The target is a BFN domain-containing protein from Actinomycetota, possibly just one domain of it.

Target sequence: MIEMKIINVQEVLPTNVPVVILQEESGNRLLPIFIGRPEATAIGLSLANQDPPRPMTHDLLATIVELLGFKVERIEITELREKTFFADIYFRGPNGVEVVSSRPSDALAIAVRTGATIYADEGVMDQASYLAEEEDTLSETQIDDFRDFLDSVNPDDFA

Starting binder: GKEAKLKLLEEILSALENPEKAEKMAYKIVALMGKIKGPTFQAIFQYHMEKNIPKTIEIFIKVTEETIEKVKQ

All structures and changes in binding described here are computed predictions, and none has been checked by measurement.

## Candidate 1: K28R

Lys28 sits in helix 2 of the starting binder, our current lead, which has no reliable placement on the target and so no contacts to assign. Should K28R be adopted, the target is predicted to be held about as tightly. The mutation keeps the positive charge and leaves the placement unresolved, so the lead stays.

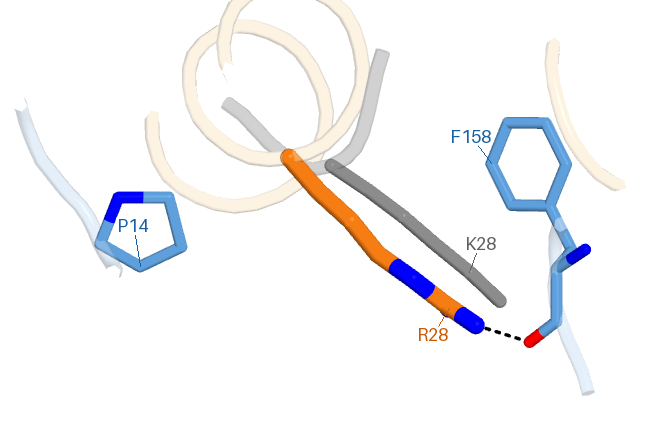
K28R with target Pro14 and Phe158, showing the old side chain in gray, the new one in orange and target residues in blue. The close-ups each come from a single predicted structure, whose polar contacts are dashed; the description keeps to bonds found in a majority of the models.

## Candidate 2: A43S

The A43S variant adds a hydroxyl to a small side chain in helix 3 of the lead. It is predicted to be neither a stronger nor a weaker binder. Its docking remains uncertain, and Ala43 is kept.

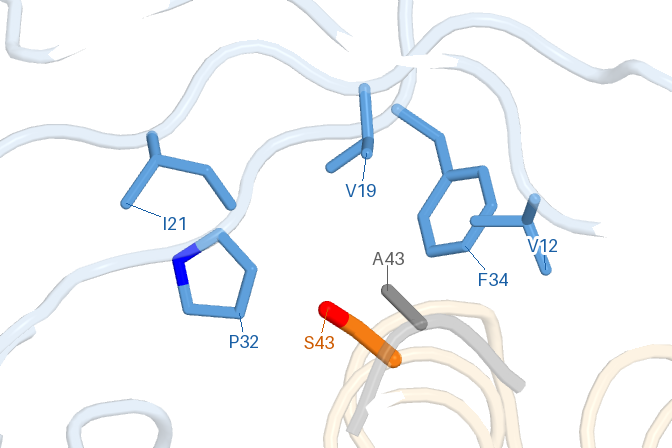
A43S with target Val12, Val19, Ile21, Pro32 and Phe34.

## Candidate 3: F41Y

F41Y puts a hydroxyl on an aromatic ring in binder helix 3. The predicted outcome is binding on par with the current lead. No dependable contacts emerge, and the mutation is dropped.

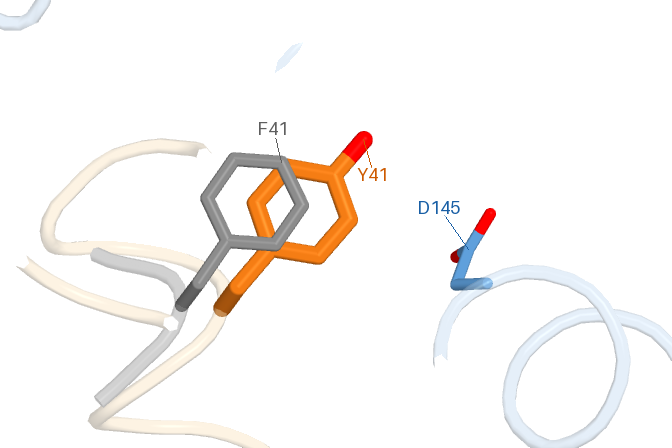
F41Y with target Asp145.

## Candidate 4: I29V

I29V trims one carbon from a hydrophobic side chain in binder helix 2. Once it is made, the predicted interaction is much as before. The binder still has no settled position, so Ile29 stays.

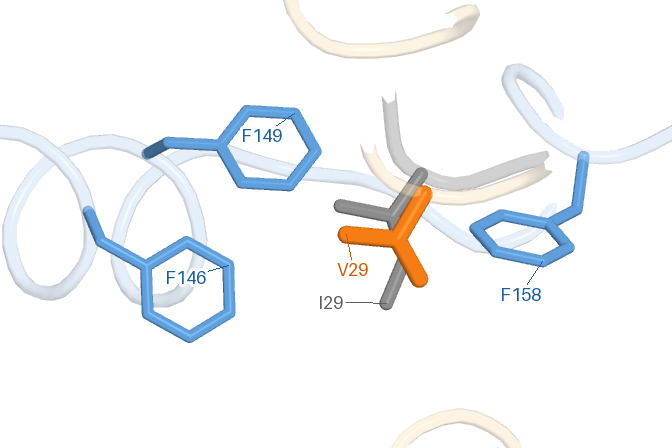
I29V with target Phe146, Phe149 and Phe158.

## Candidate 5: F60P

F60P replaces an aromatic residue in binder helix 4 with proline. Should it be adopted, the target is expected to be held more weakly. There are no trustworthy contacts to explain this, but proline may distort the helix, and losing the ring may also matter. Phe60 stays.

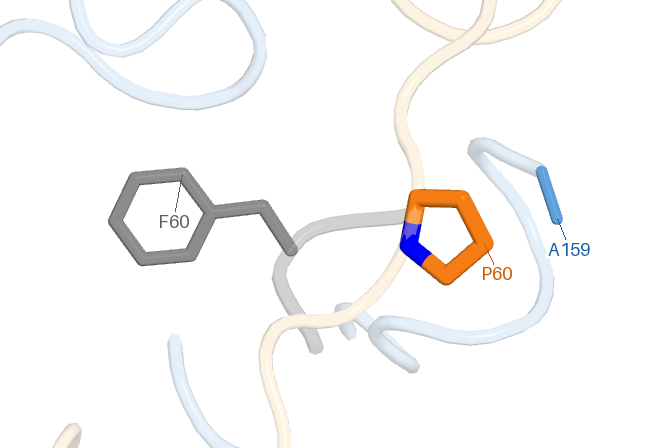
F60P with target Ala159, the old binder overlaid on the new pose.

## Candidate 6: Q46E

The Q46E variant turns an amide in helix 3 of the lead into a negatively charged carboxylate. Its modelled binding is about the same, and it is set aside. With neither design reliably docked, the tie says little about this position.

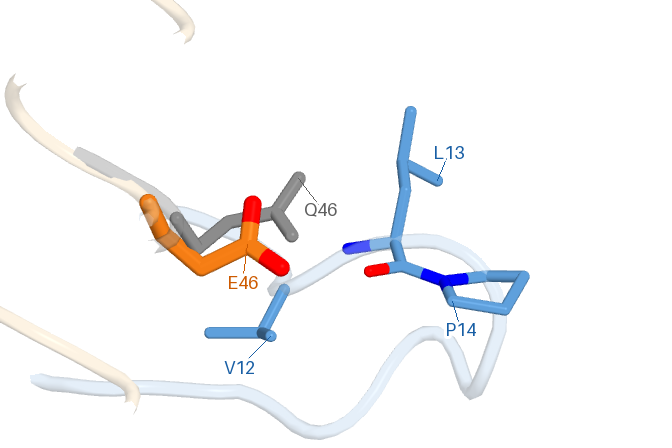
Q46E with target Val12, Leu13 and Pro14.

## Candidate 7: A4V

A4V places a larger, branched side chain early in binder helix 1. The prediction is binding level with the current lead. The placement is still unclear, and Ala4 remains.

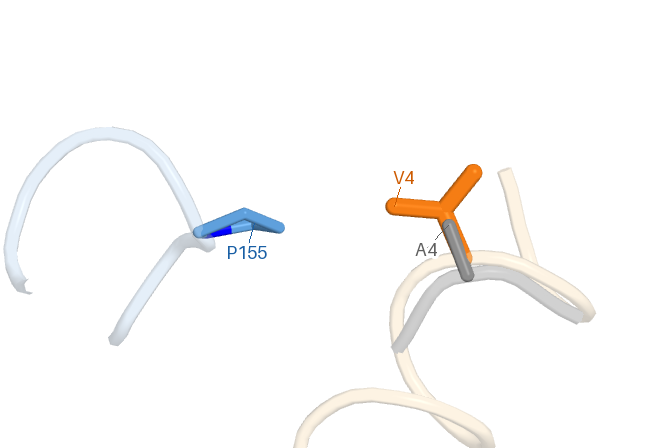
A4V with target Pro155.

## Candidate 8: K55N

K55N trades a long, positive side chain in binder helix 4 for a short, neutral one. Once it is made, the computed interaction is essentially unchanged. No defined interface appears, and Lys55 is kept.

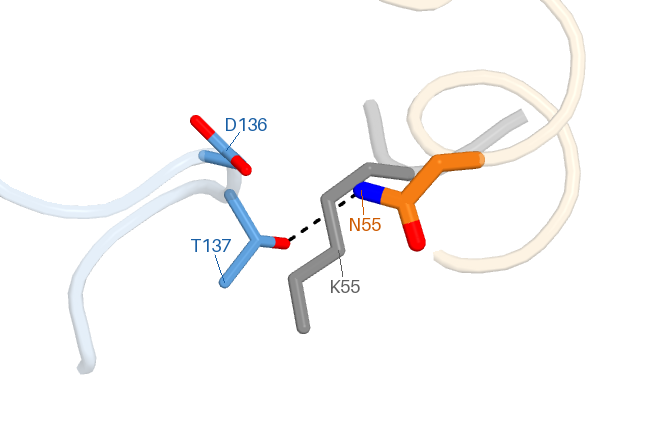
K55N with target Asp136 and Thr137.

## Candidate 9: I36L

I36L moves the branch point of a hydrophobic side chain in binder helix 2. Should it be adopted, the predicted hold on the target is about equal. The docking is again unresolved, so the starting binder remains the lead.

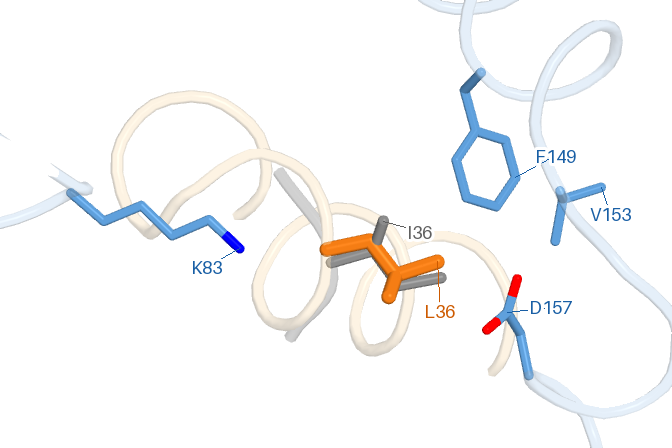
I36L with target Lys83, Phe149, Val153 and Asp157.

## Candidate 10: H48D

The H48D variant replaces a histidine in binder helix 3, whose contacts are undefined, with a short acidic residue. It is predicted to be a far stronger binder and becomes the current lead.

The binder now has a credible position, in which its Asp48 hydrogen-bonds to target Gln142 and rests against it. A carboxylate is a good acceptor for a glutamine amide, so this pairing may help fix helix 3 in place. Removing a poorly accommodated histidine could also contribute.

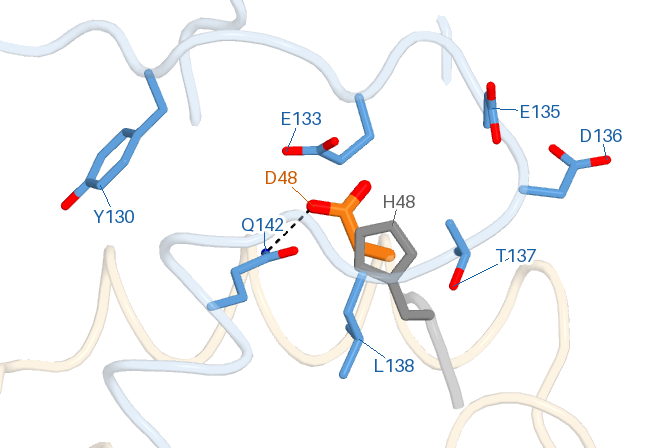
H48D with target Tyr130, Glu133, Glu135, Asp136, Thr137, Leu138 and Gln142.

## Candidate 11: M49E

In the lead, which now carries H48D, the neighbouring Met49 only grazes target Leu138. For M49E, the predicted outcome is a far looser binder, and the lead stands.

The variant no longer docks reliably. So slight a contact hardly explains this, but a charge may be costly beside a leucine, or may repel the binder's own Asp48.

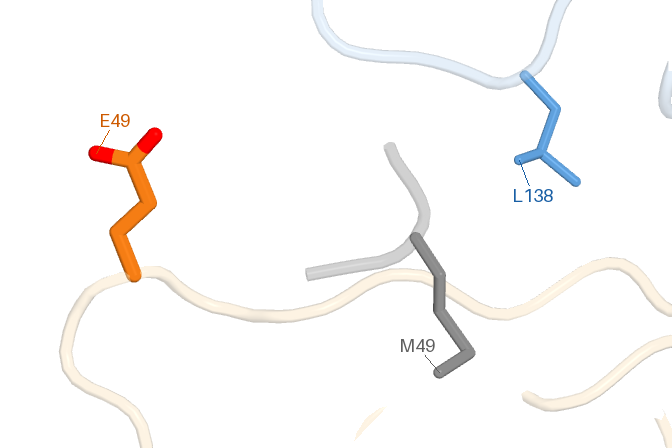
M49E with target Leu138, the variant overlaid on the earlier design's pose.

## Candidate 12: L32M

Leu32, in binder helix 2, lies against target Phe149 and Phe158. Once L32M is made, the predicted interaction is preserved.

Methionine meets both rings and also reaches target Asp157. Either hydrophobic side chain seems to suit this aromatic patch, and the extra contact brings no evident gain. Leu32 stays.

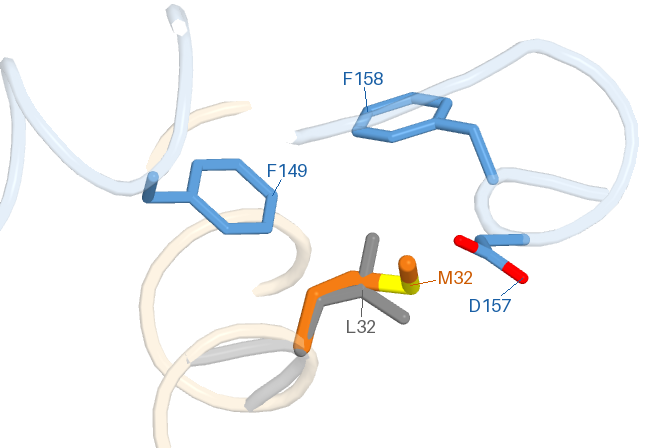
L32M with target Phe149, Asp157 and Phe158.

## Candidate 13: Q46I

Gln46, in binder helix 3, hydrogen-bonds to the backbone of target Glu11 and Leu13 and leans on Val12. Should Q46I be adopted, the target is predicted to be held far more weakly.

Isoleucine cannot make those bonds and merely brushes target Gln10. Elsewhere, binder Tyr27 loses target Leu13, while binder Thr40 and the Phe41 backbone lose their hydrogen bonds to target Tyr130. The glutamine probably anchors the helix. Q46E made little difference earlier, perhaps because that lead had no settled interface to disturb. Gln46 is kept.

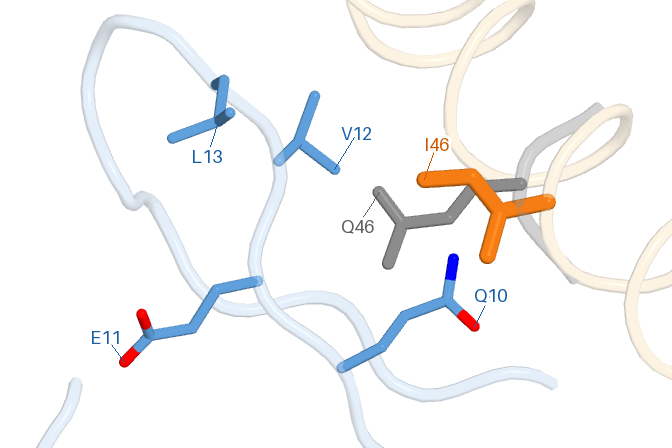
Q46I with target Gln10, Glu11, Val12 and Leu13.

## Candidate 14: F60S

The F60S variant is built from the current lead, where Phe60 in helix 4 packs against target Phe146. It is predicted to be a much weaker binder and is discarded.

Its position on the target becomes uncertain. Small, polar serine presumably cannot replace the aromatic packing, which may also support the binder's own fold. Proline fared poorly here too, consistent with a need for hydrophobic bulk.

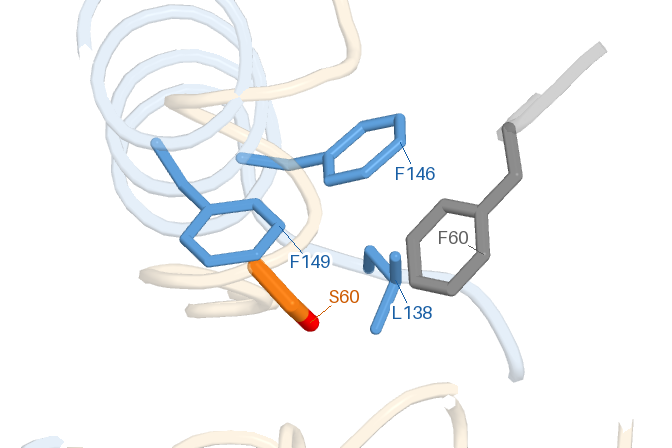
F60S with target Leu138, Phe146 and Phe149, the variant overlaid on the earlier design's pose.

## Candidate 15: T40D

Thr40, near the start of binder helix 3, contacts target Pro32, Phe34 and Tyr130 and hydrogen-bonds to the tyrosine. For T40D, the prediction is binding comparable to the current lead.

Aspartate keeps the bond and packing with Tyr130 but gives up Pro32 and Phe34, while binder Lys55 gains contact with target Thr137. These changes may offset each other, or may simply matter little. The lead is unchanged.

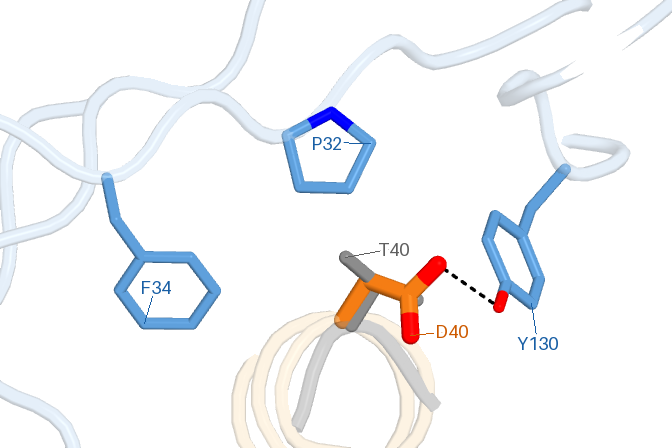
T40D with target Pro32, Phe34 and Tyr130.

## Candidate 16: T40G

T40G removes the same threonine side chain from its place against target Pro32, Phe34 and Tyr130. Once it is made, the predicted interaction is greatly strengthened, and this candidate takes the lead.

Gly40 only skims those residues and lacks the hydrogen bond, but binder Ile44 now packs against target Ile21. Having no side chain at position 40 may let helix 3 settle better onto the target's strands, which neither threonine nor aspartate seems to allow. A hydrogen bond can apparently be worth less than the room its side chain occupies.

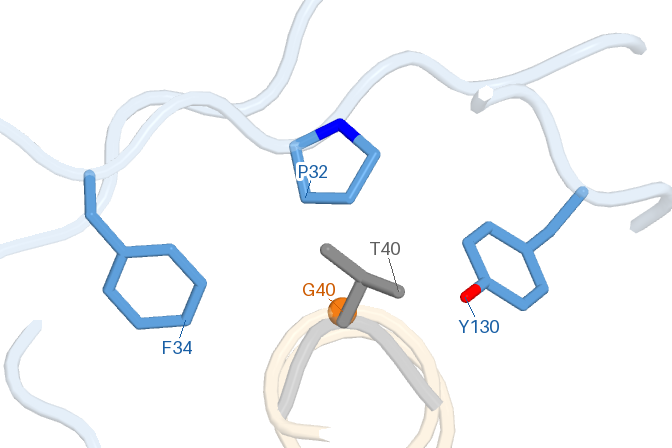
T40G with target Pro32, Phe34 and Tyr130.

The best design overall carries H48D and T40G. It has a confidently modelled interface and is predicted to bind far better than the starting binder.

Final binder: GKEAKLKLLEEILSALENPEKAEKMAYKIVALMGKIKGPGFQAIFQYDMEKNIPKTIEIFIKVTEETIEKVKQ

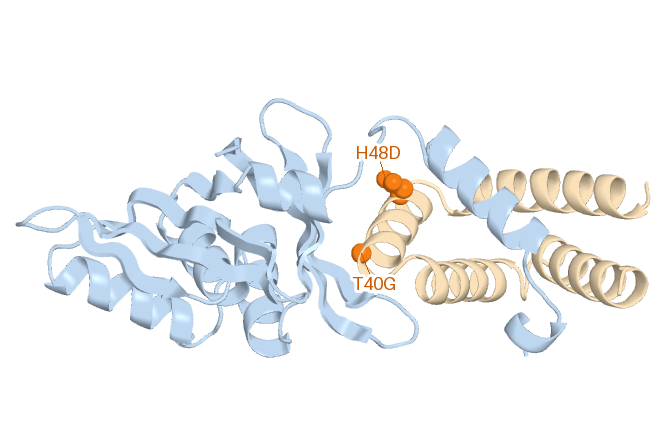
The final complex, with the target in pale blue, the binder in pale orange and the mutated positions, H48D and T40G, as orange spheres.

The predictions favor a binder whose helix 3 fits closely against the target's strands. That means glycine at position 40, with binder Ala43, Ile44 and Tyr47 covering a hydrophobic surface that includes target Val19, Ile21 and Leu30. Polar side chains appear to position this helix: Gln46 bonds to the target backbone at Glu11 and Leu13, and Asp48 to target Gln142.

They also favor hydrophobic cover for target Phe146, Phe149 and Phe158, with a large nonpolar residue such as phenylalanine at binder position 60 and leucine or methionine at 32. In the final model, binder Lys37, Glu66 and Lys70 form salt bridges with target Asp145, Arg147 and Asp151, respectively, though no candidate tests their value.

The binder residues to avoid, by these predictions, are isoleucine at 46, glutamate at 49, and serine or proline at 60. Histidine at 48 and threonine or aspartate at 40 are also expected to give much weaker binding than the favored residues.